The target was a HicB-like antitoxin domain-containing protein from Cyanobacteriota, represented by this sequence: MKYSILIQWSEEDKTYIASLPEWGKYAQTHGESYEEALENAKQVLADLVYAYEEMGKPLPQLQNLQTI

The starting binder was a nanobody (VHH) of 126 residues: EVQLVESGGGLVQPGGSLRLSCAASGRTISDLVVAWYRQAPGKGRELVAGILSKDLIVYADSVKGRFTISRDNAKNTLYLQMNSLRPEDTAVYYCAAGEPDRDIDGGPTTERYPYWGQGTLVTVSS

Folding the sequences together gives this model.
Amino acid sequence: MKYSILIQWSEEDKTYIASLPEWGKYAQTHGESYEEALENAKQVLADLVYAYEEMGKPLPQLQNLQTI
Amino acid sequence: EVQLVESGGGLVQPGGSLRLSCAASGRTISDLVVAWYRQAPGKGRELVAGILSKDLIVYADSVKGRFTISRDNAKNTLYLQMNSLRPEDTAVYYCAAGEPDRDIDGGPTTERYPYWGQGTLVTVSS
């Protein structure tokens, strides 16, 4: 998998938020540590890939790193 | 073992509504990933809507905004509310269930949803 996972601390929610930016603003999960949030995000990502394939939807484009 | 039984299919006019039910037994439905598939005549099965791991809900583009997937844990039942039905929605609808865990680093599996119902026919016609 080459899709992005962004993990950020949320002071409001007191948890780590893991976002999947190529998949839209609602594609996110959380965890009590970086490691838990990452593992949860990997599970969500696997299910999204499978679901898109089963719906015949093209997978999202990979997000390119921005240049300076 | 998980057993799934669909009901609620029938004949409906274009623009009409139906609610499909999928009664589960053997396991608590909230402990599973669950989905509705459909198969139109002469076509393969396609995923219509799913409640995936971590309660992520997905819809096929063709039904987004018209269909709503939900579940009632007290009744151990999965639902598909279908509004604004079109003739293209005519198909046998299947309830499917599987384990939430999936290792994306382990490569593809051939059996995401090992448990299937018998299907319920929905016909949208004038």
């Amino acid at each position: 998998m080459k899709y992005s996972i962004l993990i950020q601390w949320s002071e409001e929610d007191k948890t780590y938020i893991a976002s999947l930016p190529e998949w839209g603003k609602y594609a996110q999960t959380h965890g009590e540590s970086y490691e838990e949030a990452l593992e949860n995000a990997k599970q969500v990502l696997a299910d999204l890939v499978y679901a898109y394939e089963e719906m015949g939807k093209p997978l999202p484009q990979l997000q390119n790193l921005q240049t300076i | 073992e998980v057993q799934l039984v669909e009901s609620g299919g029938g004949l409906v006019q274009p623009g009409g509504s139906l609610r499909l039910s999928c009664a589960a037994s053997g396991r608590t439905i909230s402990d599973l990933v669950v989905a509705w598939y459909r198969q139109a005549p002469g076509k393969g099965r396609e995923l219509v809507a799913g409640i995936l791991s971590k309660d992520l809900i997905v819809y096929a583009d063709s039904v987004k905004g018209r269909f709503t997937i939900s579940r009632d844990n007290a009744k151990n039942t999965l639902y598909l509310q279908m509004n604004s039905l079109r003739p293209e929605d005519t198909a046998v609808y299947y309830c499917a269930a599987g384990e939430p865990d999936r290792d994306i680093d382990g490569g593809p599996t051939t059996e995401r949803y090992p448990y299937w119902g018998q299907g319920t026919l929905v016909t949208v016609s004038s």

Residues were numbered sequentially along each chain, not by an antibody scheme. Nothing was assayed; all structures and effects on binding were predicted by a model.

The site lay mainly on a helical stretch of the target from Asn40 to Met55, bordered by Tyr26, Ala27, Gln28 and Lys57. In the starting complex, the binder's CDR2 met target Asn40, Val44, Asp47 and Leu48, while CDR3 met target Lys42, Ala46, Asp47 and Tyr50. The binder's framework covered target Ala51, Glu54, Met55 and Lys57. Each mutant was made from, and compared with, the running best, initially the starting design.

## Mutant 1: S53G and I104R

The S53G and I104R changes were predicted to hurt binding. Binder Ser53, in CDR2, had hydrogen-bonded to target Asp47 through both backbone and side chain, while Ile104, in CDR3, had rested against target Lys42 and Ala46. The mutant could not be placed reliably, but losing a hydroxyl and putting a positive charge near a lysine were both plausible costs.

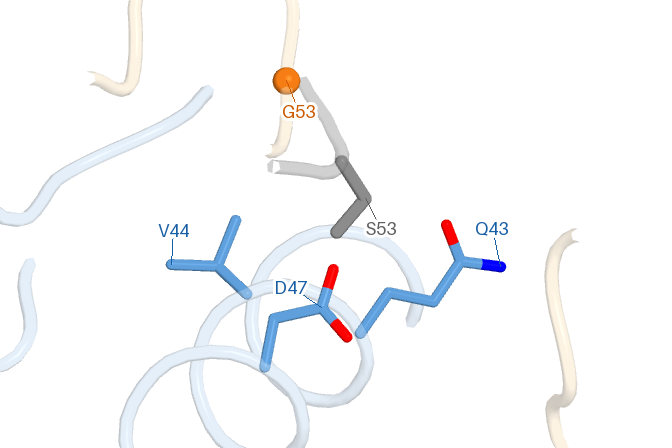
S53G overlaid on the earlier design's pose, with the old side chain in gray, the new residue in orange and target Gln43, Val44 and Asp47 in blue. The close-ups each come from a single predicted structure, whose polar contacts are dashed; a bond that most other predictions lack is treated as absent in the text.

## Mutant 2: S53T and I104F

Once S53T and I104F were made, the modelled interaction with the target was undermined. Threonine kept a hydroxyl but added a branch near target Asp47, and phenylalanine put a rigid ring where isoleucine had met target Lys42 and Ala46. Without a dependable structure, neither could be singled out.

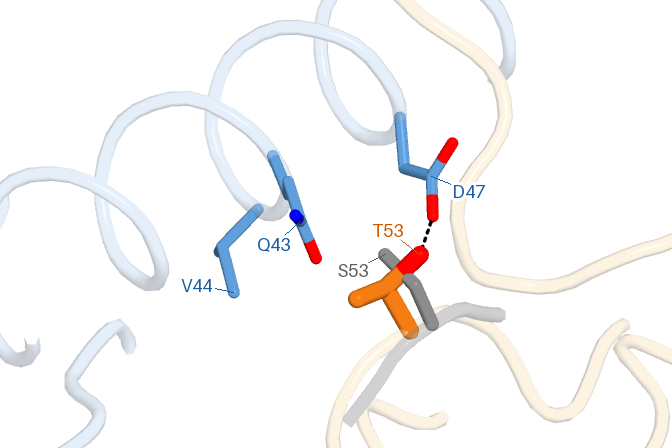
S53T beside target Gln43, Val44 and Asp47.

## Mutant 3: S53H and Y113R

Modelling suggested that, upon S53H and Y113R, the binder lost affinity for the target. Besides replacing the serine hydroxyl, this pair removed the CDR3 ring that had lain against target Tyr50. Arginine may have been a poor stand-in for that aromatic surface, although the binding geometry was uncertain.

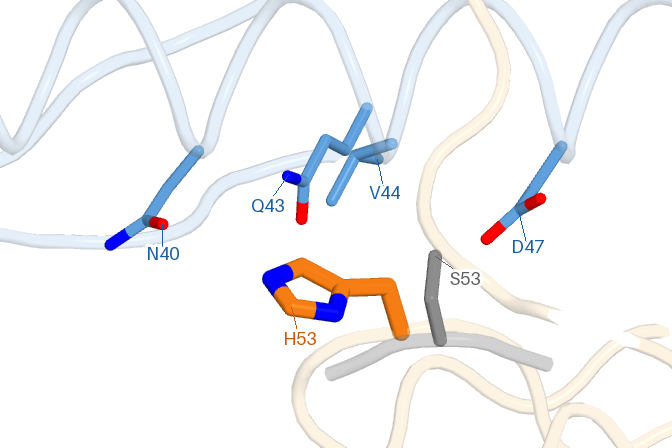
S53H with target Asn40, Gln43, Val44 and Asp47.

## Mutant 4: S53K and R102P

According to the model, S53K and R102P would probably compromise binding. Arg102, in CDR3, had also leaned on target Tyr50. Proline lacks its reach and restricts the backbone, so it may have distorted the loop, but no reliable pose emerged and the lysine could equally have been responsible.

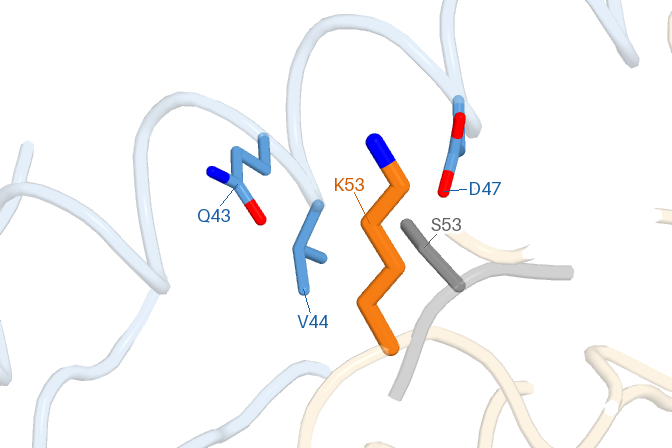
S53K near target Gln43, Val44 and Asp47.

## Mutant 5: Y59W and R112F

The Y59W and R112F substitutions hurt predicted binding. Binder Tyr59, in CDR2, had only grazed target Met55 and Lys57, whereas Arg112, in CDR3, had formed a salt bridge with target Asp47 and contacted Tyr50. The new arrangement was unresolved, but phenylalanine cannot form such a bridge, which offered one explanation.

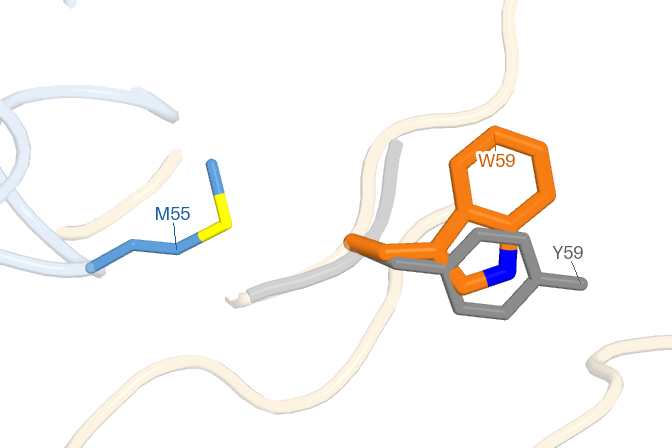
Y59W overlaid on the earlier design's pose, next to target Met55.

## Mutant 6: L52Y and R102S

With L52Y and R102S in place, the computed interaction was weakened. Leu52, in CDR2, had sat against target Asp47. Tyrosine may have crowded that spot, and serine was probably too short to replace binder Arg102 against target Tyr50, though no trustworthy pose supported either reading.

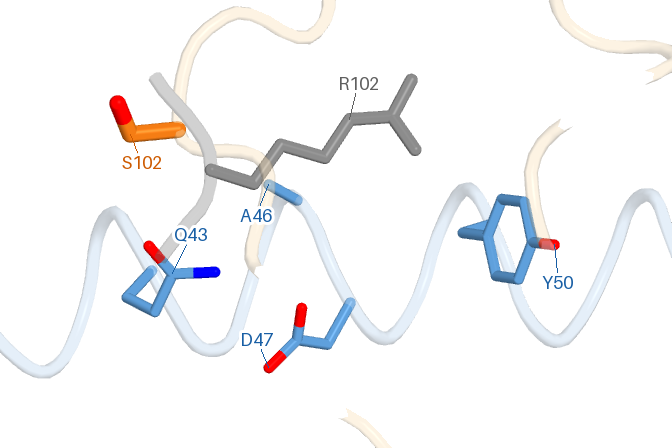
R102S with target Gln43, Ala46, Asp47 and Tyr50.

## Mutant 7: R112Q and Y113N

Modelling indicated that R112Q and Y113N cost the binder affinity. Two neutral amides replaced the charge that had paired with target Asp47 and the ring that had met target Tyr50. The complex was poorly defined, so a loss of both interactions remained an inference.

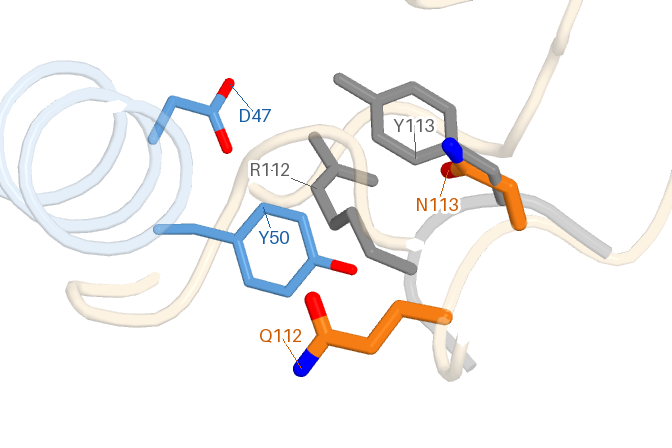
R112Q and Y113N overlaid on the earlier design's pose, with target Asp47 and Tyr50.

## Mutant 8: Y59I and D105G

If Y59I and D105G were made, binding would be expected to suffer. Binder Tyr59 was peripheral, but Asp105, in CDR3, had formed a salt bridge with target Lys42. Glycine removed that charge and may have loosened the loop. The mutant's placement was uncertain, and the starting design remained the running best.

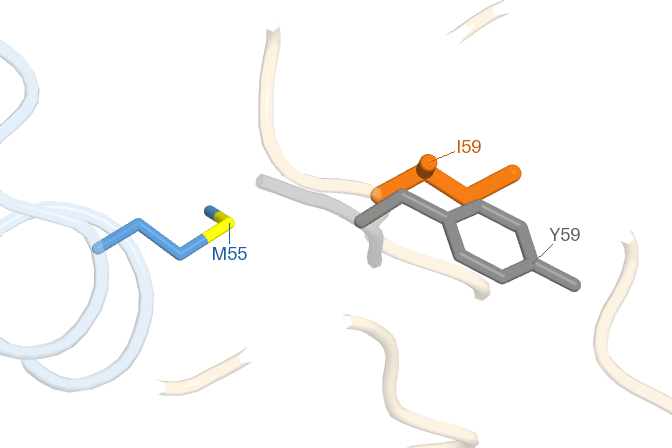
Y59I beside target Met55.

## Mutant 9: S53Y

The S53Y change was predicted to help binding greatly. Binder Tyr53 gave up the serine's side-chain hydrogen bond to target Asp47 but kept the backbone one. It also hydrogen-bonded to target Asn40 and lay across Asn40, Gln43 and Val44. A broad ring with a polar tip apparently suited this partly polar, partly hydrophobic patch.

Nearby, binder Lys54 lost its contacts with target Asn40 and Val44, binder Leu52 gained packing against target Leu48 and Ala51, and binder Arg102 gained a hydrogen bond to the backbone of target Ala46. S53Y was carried forward.

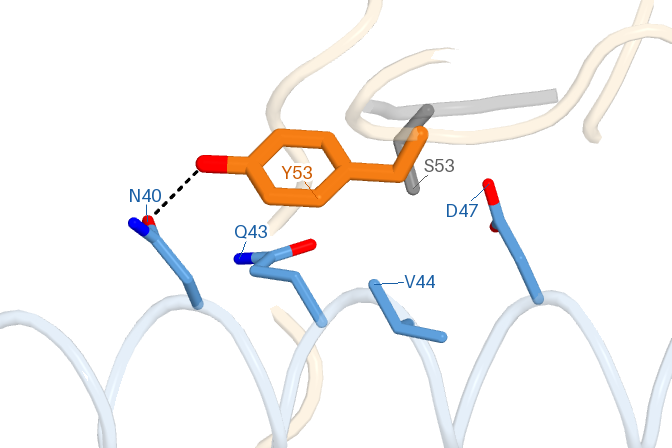
S53Y with target Asn40, Gln43, Val44 and Asp47.

## Mutant 10: Y53S and E111N

Once Y53S and E111N were made, the predicted interaction was undermined. Binder Ser53 regained its side-chain bond to target Asp47, and binder Lys54 returned to target Asn40 and Val44, but these seemingly did not make up for the ring. Position 111, in CDR3, had no persistent target contact before or after. Neither substitution was kept from this mutant.

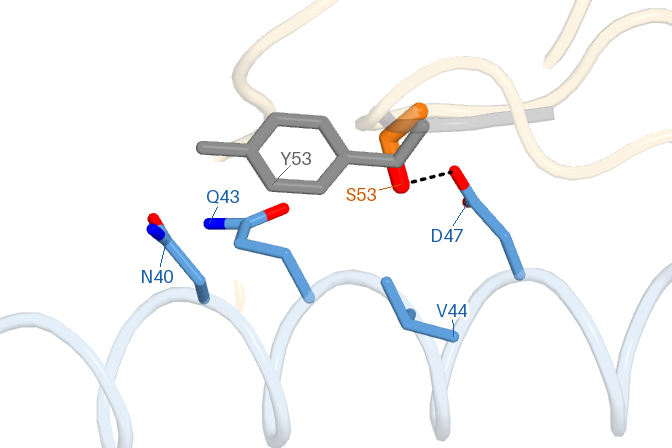
Y53S beside target Asn40, Gln43, Val44 and Asp47.

## Mutant 11: L56V and E111N

Modelling suggested that, upon L56V and E111N, the binder gained affinity. In CDR2, Leu56 had touched target Leu48, whereas the shorter Val56 touched target Val44. Binder Lys54 again reached target Asn40, and Thr109, in CDR3, settled against target Tyr50.

Valine may have fitted this surface more comfortably. Binder Asn111 still made no lasting contact, but removing a negative charge could have helped indirectly against an acidic target. The two effects were not separated, and both substitutions entered the running best.

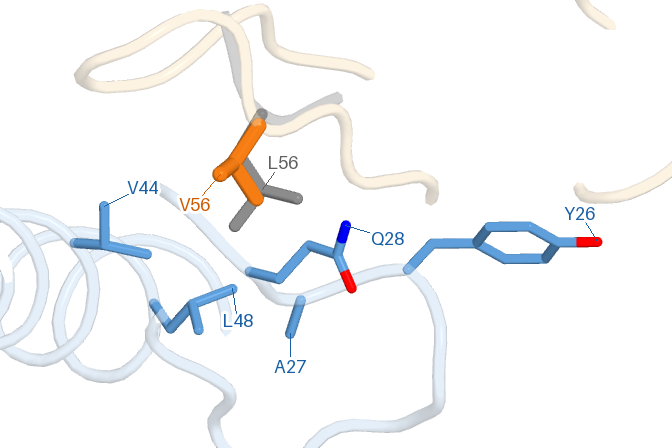
L56V with target Tyr26, Ala27, Gln28, Val44 and Leu48.

## Mutant 12: T109F and Y113W

Were T109F and Y113W made, the model indicated, binding would be severely compromised. Binder Phe109 lost the threonine's contact with target Tyr50, although binder Trp113 stayed against that ring and added a hydrogen bond to it. Binder Val56 and Tyr59 also gained contacts, with target Leu48 and Lys57 respectively.

However, target Glu54 lost its packing with framework Tyr37 and its backbone hydrogen bond with framework Leu47, and binder Leu52 left target Ala51. The added bulk in CDR3 may have shifted the whole binder. The pair was discarded.

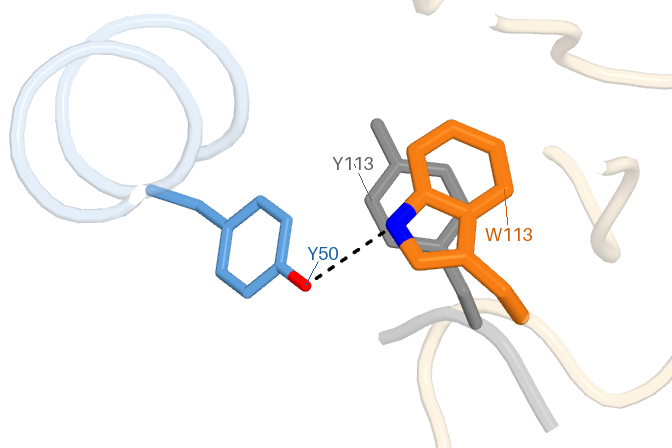
Y113W beside target Tyr50.

## Mutant 13: K54G and P100K

The K54G and P100K changes helped predicted binding. In CDR2, Gly54 gave up the lysine's contact with target Asn40 and only brushed Gln28. In CDR3, position 100 scarcely reached target Gln43 as either residue. Elsewhere, binder Val58 gained packing with target Met55 and binder Arg112 a backbone hydrogen bond to target Tyr50, while binder Ile104 left target Ala46.

The substituted residues' own contacts did not explain the gain, which may have come from freer loop backbones. Both substitutions were carried forward.

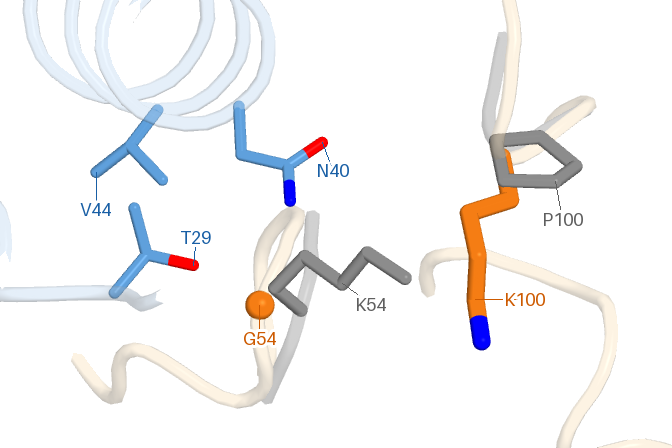
K54G and P100K with target Thr29, Asn40 and Val44.

## Mutant 14: Y53S and R102K

After Y53S and R102K, the modelled interaction was weaker. Binder Ser53 contacted target Val44 and Asp47 but, unlike tyrosine, missed Asn40 and Gln43. In the running best, binder Arg102 made a backbone hydrogen bond to target Gln43 and a salt bridge with Asp47; lysine kept only the former, despite its equal charge.

Either loss could have mattered, and new contacts from binder Val56, Tyr59 and Ile104 apparently did not compensate. The running best was unchanged.

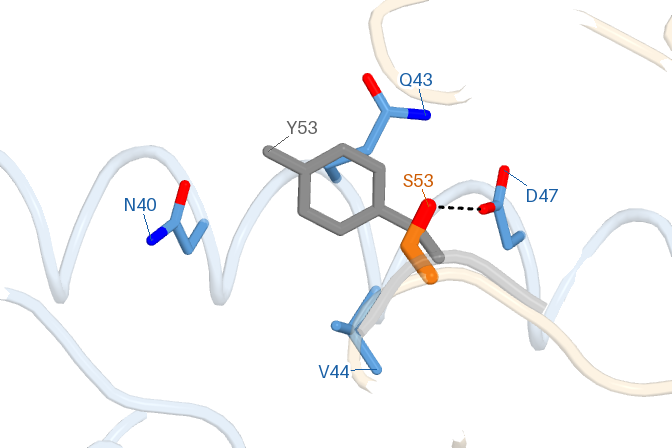
Y53S near target Asn40, Gln43, Val44 and Asp47.

## Mutant 15: I104L

Modelling suggested that, upon I104L, the binder retained about the same affinity. Leucine preserved the isoleucine's packing against target Lys42 and Gln43 and added Ala46. The position seemed to accept either aliphatic shape, and the running best kept Ile104.

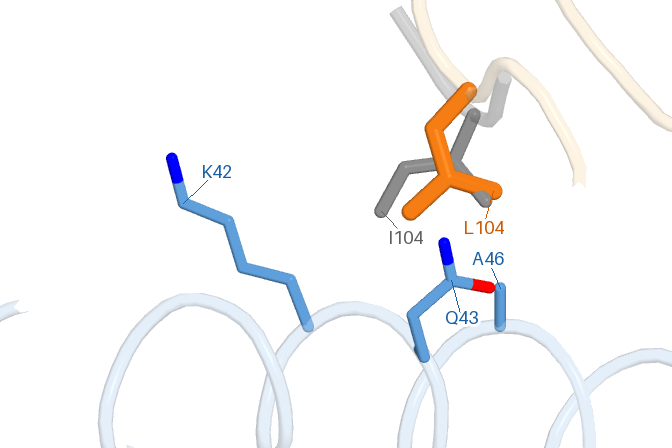
I104L with target Lys42, Gln43 and Ala46.

## Mutant 16: V56F

If V56F were made, binding would be expected to weaken. Binder Phe56 reached target Ala27 and Leu48 as well as Val44, but binder Tyr53 lost its contact with that valine. The larger side chain may have competed with the tyrosine for the same surface, and the substitution was not kept.

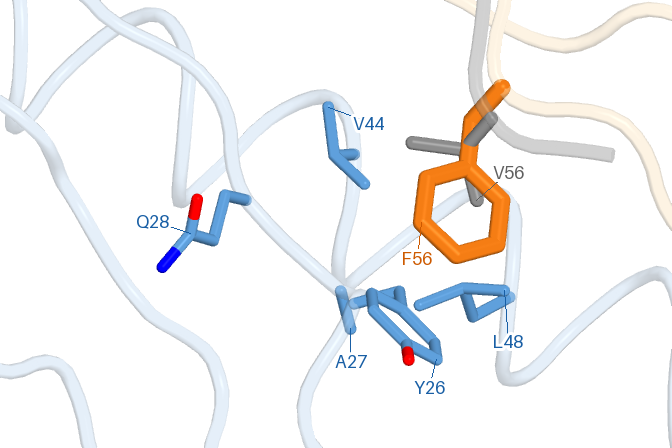
V56F with target Tyr26, Ala27, Gln28, Val44 and Leu48.

## The overall best design

Mutant 13 ranked highest, with far better predicted binding than the start. It carried S53Y, K54G, L56V, P100K and E111N, giving this sequence: EVQLVESGGGLVQPGGSLRLSCAASGRTISDLVVAWYRQAPGKGRELVAGILYGDVIVYADSVKGRFTISRDNAKNTLYLQMNSLRPEDTAVYYCAAGEKDRDIDGGPTTNRYPYWGQGTLVTVSS

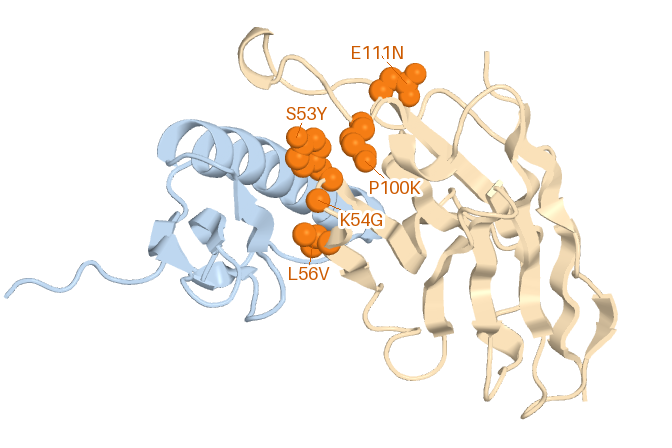
The whole final complex, with the target in pale blue, the binder in pale orange and the side chains that differ from the start as orange spheres.

## What the predictions favored

The clearest preference was for tyrosine at binder position 53, spanning target Asn40, Gln43 and Val44. Glycine, threonine, histidine and lysine appeared there only in poorer mutants, though always with another substitution. Beside the tyrosine, the predictions favored a compact valine at position 56 over phenylalanine, even though the ring touched more of the target.

In CDR3, the favored design presented Arg102 and Arg112 to target Asp47, and gathered Thr109, Arg112 and Tyr113 around target Tyr50. Either isoleucine or leucine served at binder position 104. The rest of the interface paired binder Leu52 with target Asp47, Leu48 and Ala51, and binder Tyr37, Leu47, Val58, Ala60 and Asp61 with the region around target Glu54, Met55 and Lys57, although that last group was never varied.

On the less direct evidence of paired substitutions, the predictions argued against replacing the arginines at 102 and 112, removing Asp105 or the ring of Tyr113, or enlarging positions 109 and 113 together.